# Reading a Nanobody Interface on FtsK, One Edit at a Time

The target is the DNA translocase FtsK from Sphingobium, possibly a single domain of it. FtsK proteins help bacteria coordinate chromosome segregation with cell division. The binder is a nanobody, and residues are numbered sequentially along each chain as shown.

Target sequence: MYEGHDGRPEPSRPAPAPTADDAERFTAALSLVVDHQNASTSWLQRQMRIGYNSAQRLIEELERKGVVGPPNHIGKRDVLISAGGQPAIAIATA

Starting nanobody: QVQLVETGGGLVQAGGSLRLSCAASGNIFSILTMGWFRQAPGKQRELVAAILVNGRTNYADSVKGRFTISRDNTKGSVYLQMNSLKPEDTAVYYCAASEFIILTEDEAYWGRGTQVTVSS

Predicted structure:
């Protein structure tokens, strides 16, 4: 633990690129979460009839892509785009 | 890594129509947001239309009702149907794609652009 490193494990290899089936499942999850304004893993699991770990990975990917926020102290997540909202599109002026 | 190639630009009379196509290649199933931007000479690049992987769209006010964006997720393609074209639509049109909901210059993939010229 000592030697000035934070000690966090590093990924042993990069994740594989998504397949078409991965993208289709993700698209369904995106639509359910945004349309219902619900980022609950257990709710998503029931809607999609998938395993809890699969639903959790989808929620985490939605977070990585900016669709949902991180879990708060009770594990709840905000949905960061509204049900009728548009994609947030910005051109950075650098 | 994603590469984008636009086609379909050209010269058209005012009131006419064009259809732009953009083909993505590479890691296309990681793309969340695709869209079209345009830049007229001496002007800033501006959003024209964007579309999420689930089909939700956003349009600039200046093109609403005249332009339609669509995408084919299995091909990684995005299209812009431009109807009722006006001289002020003259610009280089750029295809853009992002893994994220927000397109930023540093995190988006950009095509080389295709010229659209609308003559009066």
């Amino acid at each position: 633990m000592y030697e000035g490193h934070d000690g966090r494990p590093e990924p042993s290899r990069p994740a594989p690129a998504p397949t078409a089936d991965d993208a289709e499942r993700f698209t369904a999850a995106l639509s359910l979460v945004v349309d219902h304004q619900n980022a609950s893993t257990s709710w998503l699991q029931r809607q999609m009839r998938i395993g809890y770990n699969s639903a959790q990975r989808l929620i985490e990917e939605l977070e990585r892509k900016g669709v949902v926020g991180p879990p708060n102290h009770i594990g709840k997540r905000d949905v960061l785009i509204s049900a009728g909202g548009q994609p947030a599109i910005a051109i950075a002026t650098a | 890594q994603v590469q984008l190639v636009e086609t379909g630009g050209g010269l058209v009379q005012a009131g006419g129509s064009l259809r732009l196509s953009c083909a993505a290649s590479g890691n296309i199933f990681s793309i969340l947001t695709m869209g079209w931007f345009r830049q007229a000479p001496g002007k800033q690049r501006e959003l024209v239309a964007a579309i999420l992987v689930n089909g939700r769209t956003n349009y600039a006010d200046s093109v609403k009702g005249r332009f339609t964006i669509s995408r084919d997720n299995t091909k990684g393609s995005v299209y812009l149907q431009m109807n009722s074209l006006k001289p002020e639509d003259t610009a280089v049109y750029y295809c853009a794609a992002s893994e994220f909901i927000i397109l930023t210059e540093d995190e988006a993939y950009w095509g080389r652009g295709t010229q659209v010229t609308v003559s009066s």

No experiment stands behind what follows: structures and outcomes alike are computed.

## The site

The modelled site combines target helices (including F26, T27, L30, S31, V34, D35, R64 and K65) with loops, notably the stretch from I81 to T93. It offers three kinds of surface: greasy patches, a basic pair at R64 and K65, and exposed loop backbone.

In the starting design, binder F29 in CDR1 packs against target P18, T19, A20 and A23. CDR2 covers the helix around T27 to S31 and the loop near P87. CDR3 runs past K65 towards A90. Each variant below is compared with the incumbent, the best design so far.

## I102M

Q: The starting design is the first incumbent. In CDR3, the edit swaps branched isoleucine for longer, unbranched methionine. What happens?

A: The modelled interface improves greatly, and I102M becomes the incumbent. I102 makes only slight contact with target A88 and A90, whereas M102 packs firmly on A90. The longer hydrophobic chain probably reaches this small residue better. Binder R56 also gains contact with target V34.

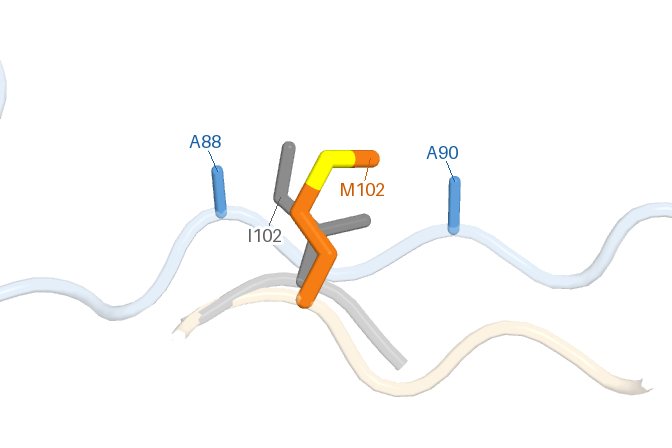
I102M, with the old side chain in gray, the new one in orange and target residues A88 and A90 in blue. Throughout, dashed lines are the polar contacts of just the one model drawn; the text follows the consensus of the predictions, so the two can differ.

## E99R

Q: Also in CDR3, the edit replaces acidic glutamate with basic arginine. How does the variant compare?

A: It ranks far worse, so the incumbent stays. E99 forms salt bridges with target R64 and K65, and its backbone hydrogen-bonds to K65. For R99 the model finds no placement it trusts, so no new contacts can be read. Positive charge facing two positive residues is the likely problem.

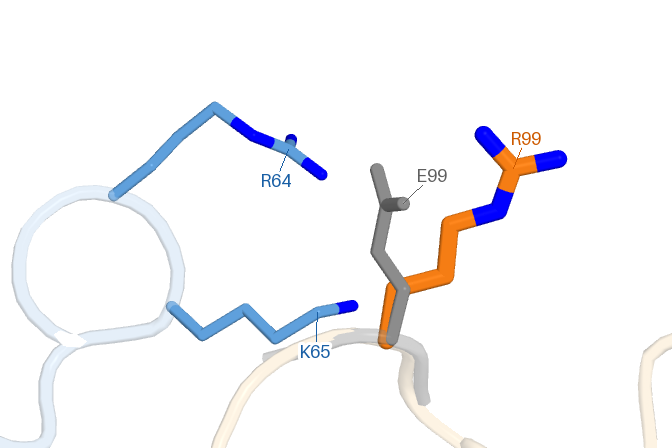
E99R laid onto the earlier design's predicted placement, with target residues R64 and K65.

## T104I

Q: Near the end of CDR3, the edit trades polar threonine for greasy isoleucine. Does the variant replace the incumbent?

A: No, predicted affinity decreases. Both side chains only graze target A90 and I91. Nearby, binder F37 shifts its packing from I91 to A90, and the side chain of binder E105 gains a hydrogen bond to the backbone of T93. These contacts don't explain the loss.

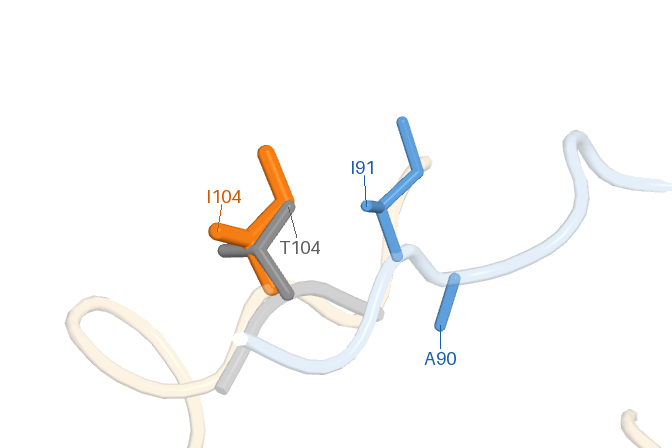
T104I beside target residues A90 and I91.

## V53S

Q: In CDR2, the edit turns hydrophobic valine into small, polar serine. What does the model say?

A: The variant underperforms sharply in silico and is not kept. V53 packs on target T27; with S53, the model gives no reliable placement. Serine's smaller, more polar side chain may lose useful packing here, but without trustworthy contacts that remains a guess.

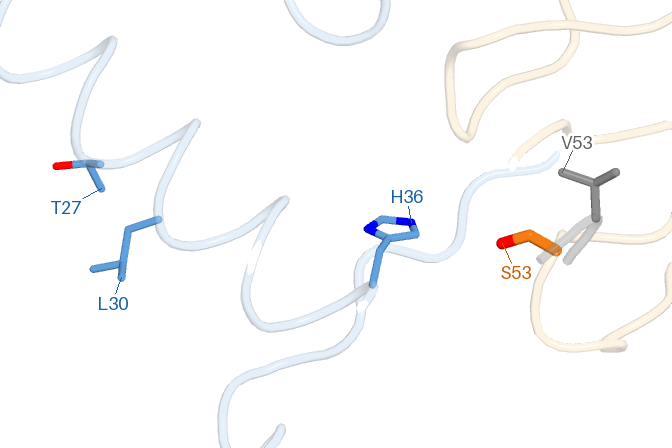
V53S near target residues T27, L30 and H36.

## T57H

Q: Still in CDR2, the edit replaces threonine with the larger, aromatic histidine. Where does it rank?

A: It ranks better, and the incumbent now carries both M102 and H57. T57 lightly touches target P87; H57 lightly touches Q86 as well as P87. The bigger side chain plausibly covers a little more of the loop, though the contact remains slight.

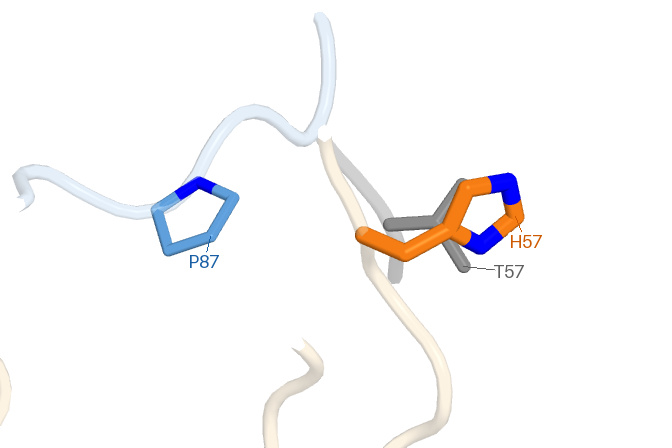
T57H beside target residue P87.

## E105H

Q: At the end of CDR3, the edit exchanges acidic glutamate for histidine. How does the prediction move?

A: Hardly at all, so the incumbent stays. E105 grazes target A92, while H105 packs on T93. Around it, binder F37 moves from I91 to A90 and A92, and R45 gains A92, but A50 loses I89 and M102 loses A90. The gains and losses may offset each other.

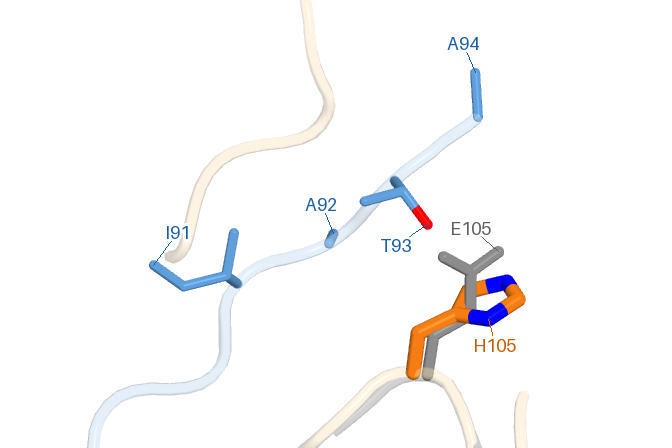
E105H with target residues I91, A92, T93 and A94.

## R56P

Q: In CDR2, the edit replaces long, charged arginine with compact, uncharged proline. What follows?

A: A predicted loss, and the edit is dropped. R56 packs on target V34, forms a salt bridge with D35 and hydrogen-bonds through its side chain to the backbone of A83. P56 only packs on G85, and binder V53 loses T27. Proline cannot replace arginine's charge, which probably matters beside acidic D35.

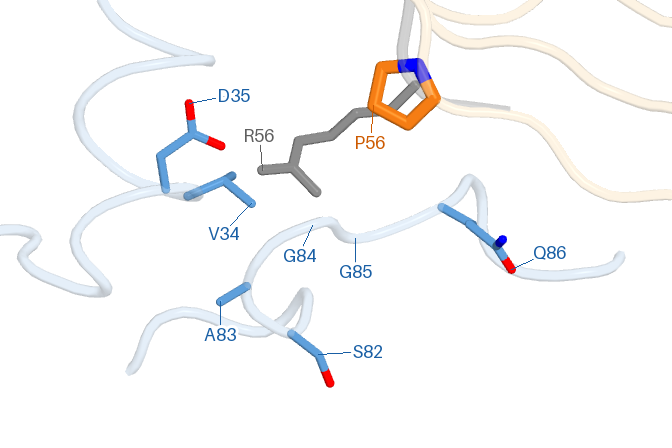
R56P with target residues V34, D35, S82, A83, G84, G85 and Q86.

## T104F

Q: Back at position 104, the edit introduces large, aromatic phenylalanine. Does the extra bulk change the ranking?

A: Yes, for the worse, and the incumbent remains. T104 grazes target A90 and A92; F104 packs on I91. More hydrophobic contact therefore brings no predicted benefit. As with T104I, a greasy side chain may simply suit this position poorly, but the contacts don't show why.

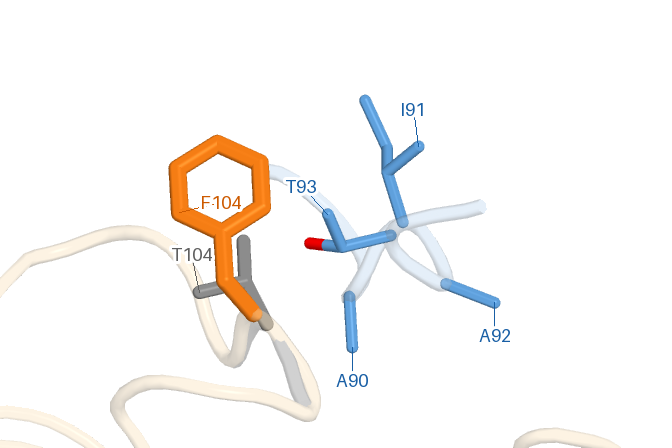
T104F with target residues A90, I91, A92 and T93.

## V53A

Q: At position 53, the edit trims valine to alanine, which is still nonpolar but smaller. What is the outcome?

A: The modelled interface deteriorates badly, and the edit is rejected. V53 packs on target F26 and T27, but A53 yields no dependable placement. Since alanine stays nonpolar, lost size is the likelier culprit.

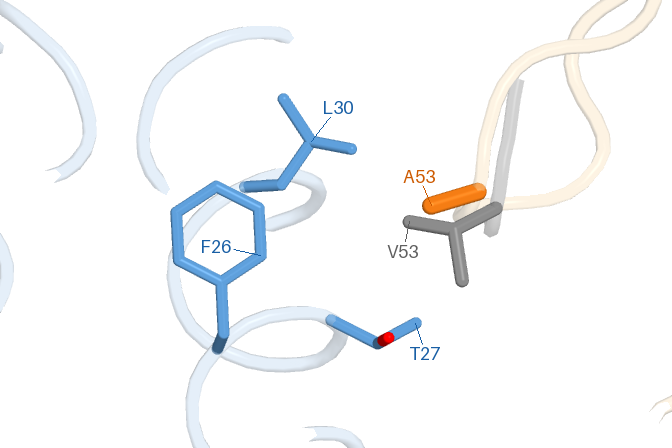
V53A laid onto the earlier design's predicted placement, with target residues F26, T27 and L30.

## F100M

Q: In CDR3, the edit replaces the aromatic ring of phenylalanine with methionine's flexible chain. How does the variant fare?

A: It ranks worse, and F100 stays. Both residues pack on target R64 and K65. The one listed change is next door, where binder E99 loses its salt bridge with R64. Whether that loss or the missing ring matters more is unresolved.

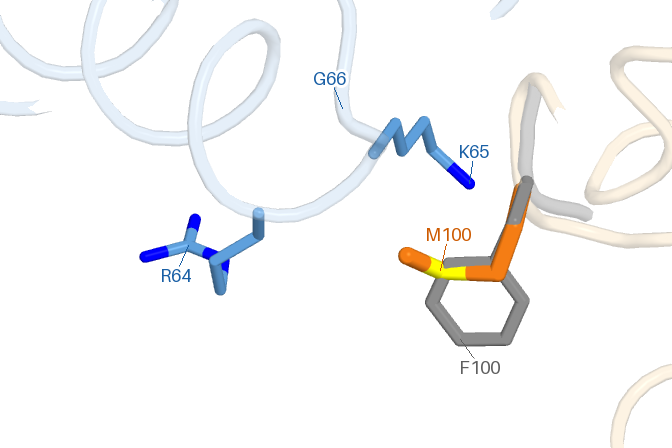
F100M with target residues R64, K65 and G66.

## N54T

Q: In CDR2, the edit swaps asparagine's amide for threonine's hydroxyl and methyl. What becomes of predicted affinity?

A: It decreases sharply, so N54 is retained. N54 packs on target L30 and hydrogen-bonds to S31; T54 keeps the packing but loses the hydrogen bond. That lost polar partner is a plausible cause. Elsewhere, binder N58 gains I89 while R56 loses V34.

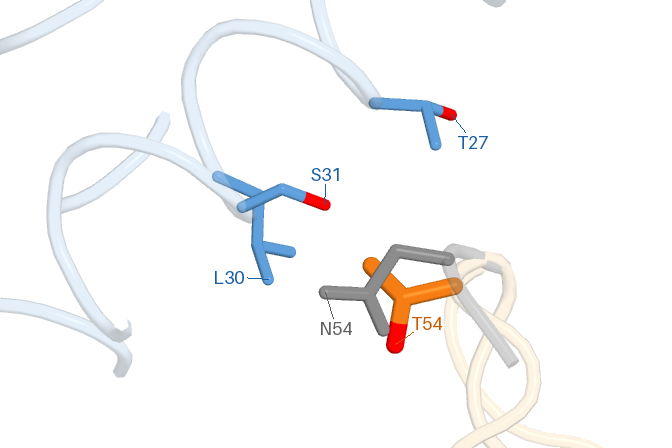
N54T with target residues T27, L30 and S31.

## F100Y

Q: At position 100, this edit keeps an aromatic ring but adds a hydroxyl. Does that serve the interface?

A: Not in the model: the variant underperforms the incumbent. F100 and Y100 both pack on target R64 and K65, so the contacts leave the loss unexplained. The added polarity may be unwelcome, and keeping a ring is evidently not enough.

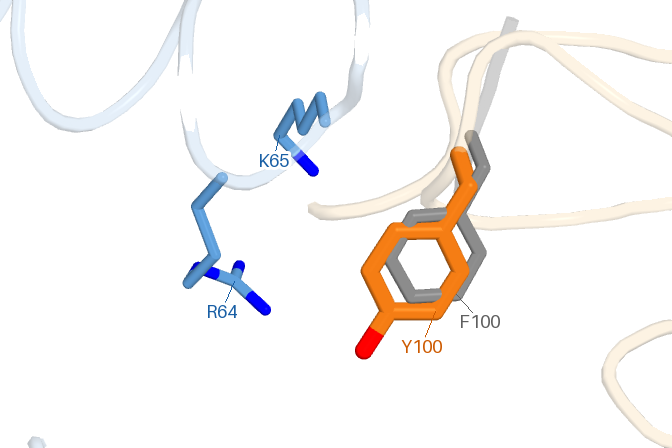
F100Y with target residues R64 and K65.

## F29Y

Q: In CDR1, the edit likewise adds a hydroxyl to phenylalanine. What is the result here?

A: The variant outperforms in silico, and the new incumbent carries M102, H57 and Y29. Both side chains pack on target P18, T19, A20 and A23. Binder F37 and R45 each gain contact with A92, but why the ranking improves is not clear from this. The ring's packing at least survives the added polarity.

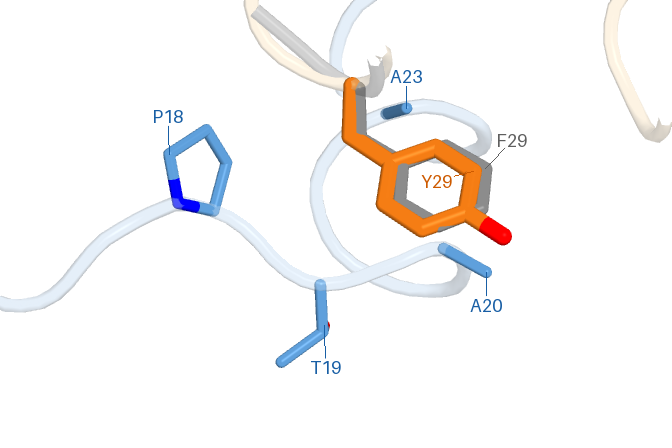
F29Y with target residues P18, T19, A20 and A23.

## V53S on the newer background

Q: The valine-to-serine edit returns, now alongside H57 and Y29. Does it fare as before?

A: No, this time it ranks level with the incumbent, which stays. V53 packs on target F26 and T27, while S53 hydrogen-bonds to T27. That polar contact may compensate for lost packing. H57 and Y29 both arrived since the first attempt, so neither can be credited with the difference.

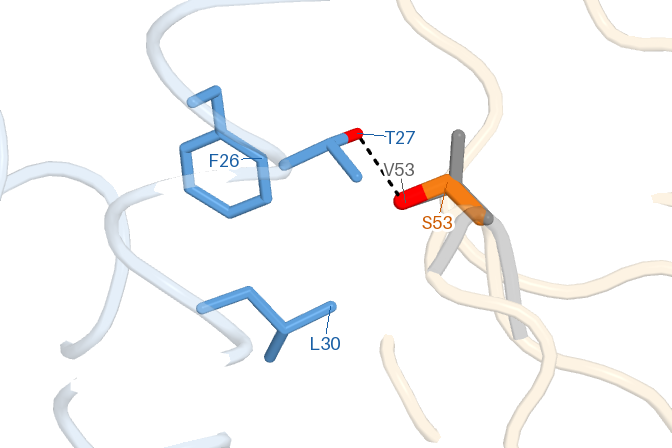
V53S on the newer background, with target residues F26, T27 and L30.

## L103I

Q: In CDR3, the edit exchanges leucine for isoleucine, a rearrangement of the same atoms. Is there an effect?

A: Predicted affinity is essentially unchanged, and L103 remains. L103 grazes target A90 and I91; I103 grazes I91 and A92. Binder R45 loses A92. Similar size and greasiness probably explain the tie.

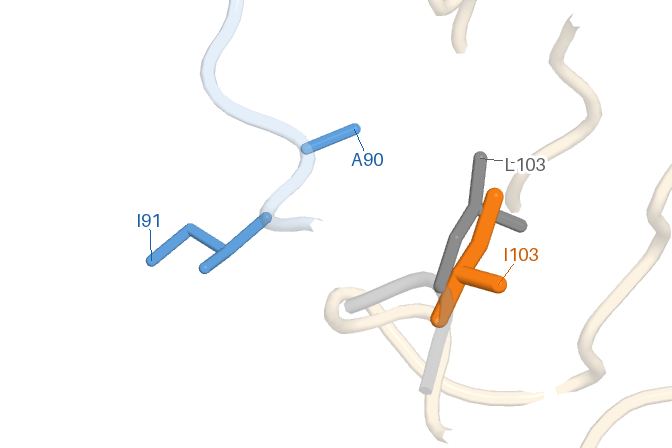
L103I with target residues A90 and I91.

## I101V

Q: Also in CDR3, the edit shortens isoleucine to valine. Does the trim matter?

A: Barely, by this prediction, and I101 stays. Both residues keep a backbone-to-backbone hydrogen bond with target K65 and pack on G66 and I81; valine trades A88 for V67. Binder F37 and R45 lose A92, and L52 moves from P87 to I89. Valine is probably still greasy enough for this pocket.

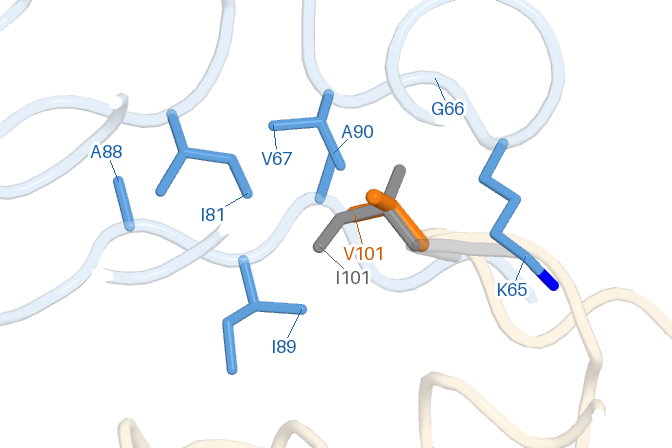
I101V with target residues K65, G66, V67, I81, A88, I89 and A90.

## E99D

Q: At position 99, the edit keeps the negative charge but shortens the side chain. How does it compare?

A: It is about even with the incumbent, which is retained. E99 has a salt bridge with target R64 and a backbone hydrogen bond to K65; D99 keeps only the latter. Binder R45 also loses A92, and N58 loses Q86. Retained negative charge may be enough here, even without a modelled salt bridge.

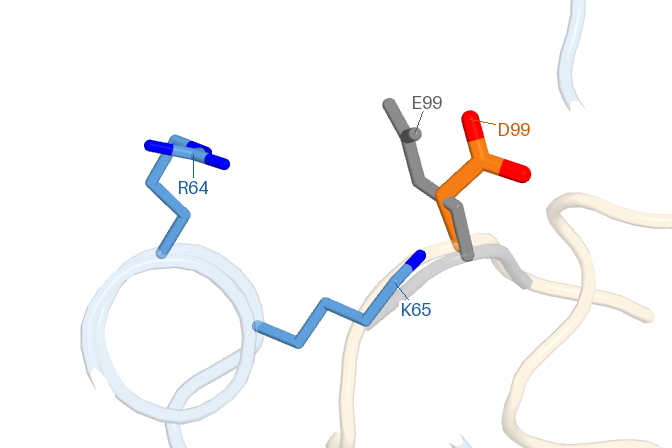
E99D with target residues R64 and K65.

## The design that stands

The best design carries I102M, T57H and F29Y, and its predicted affinity is far above the starting design's. The model is confident of its interface.

Final nanobody: QVQLVETGGGLVQAGGSLRLSCAASGNIYSILTMGWFRQAPGKQRELVAAILVNGRHNYADSVKGRFTISRDNTKGSVYLQMNSLKPEDTAVYYCAASEFIMLTEDEAYWGRGTQVTVSS

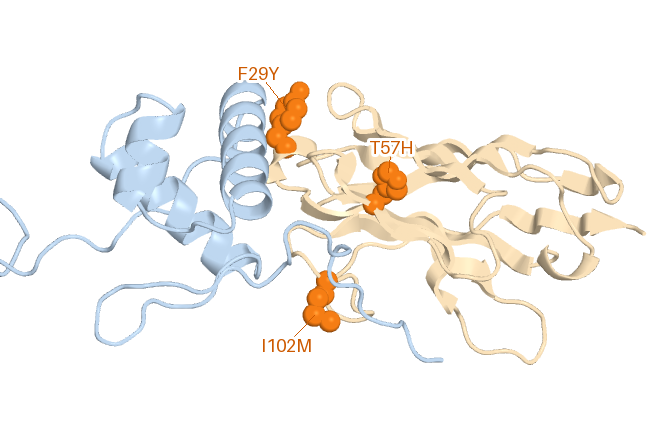
The whole final complex, with the target in pale blue, the binder in pale orange and side chains that differ from the start as orange spheres.

## What this target wants from a binder

The predictions favor a hydrophobic CDR3 tip flanked by well-placed polar groups. At 102, methionine suits target A90 better than isoleucine does. Positions 101 and 103 accept either branched greasy residue tried, so fine shape seems less critical there.

Beside basic R64 and K65, position 99 should be acidic: aspartate matches glutamate, while arginine is strongly disfavored. Phenylalanine is the best choice tried at 100, ahead of both methionine and tyrosine, for reasons the contacts leave open.

In CDR2, the model favors asparagine at 54, which reaches S31, and arginine at 56, which pairs with D35. Histidine at 57 helps modestly. Position 53 is less settled: valine is the safest choice, alanine does badly, and serine's result depends on the background or on the model's own uncertainty.

In CDR1, an aromatic residue at 29 covers P18 to A23, with tyrosine preferred to phenylalanine. At 104, keep threonine, since both greasy replacements rank worse; 105 tolerates glutamate or histidine. Above all, avoid placing positive charge against R64 and K65, giving up the polar partners of S31 and D35, or assuming that more hydrophobic contact always helps.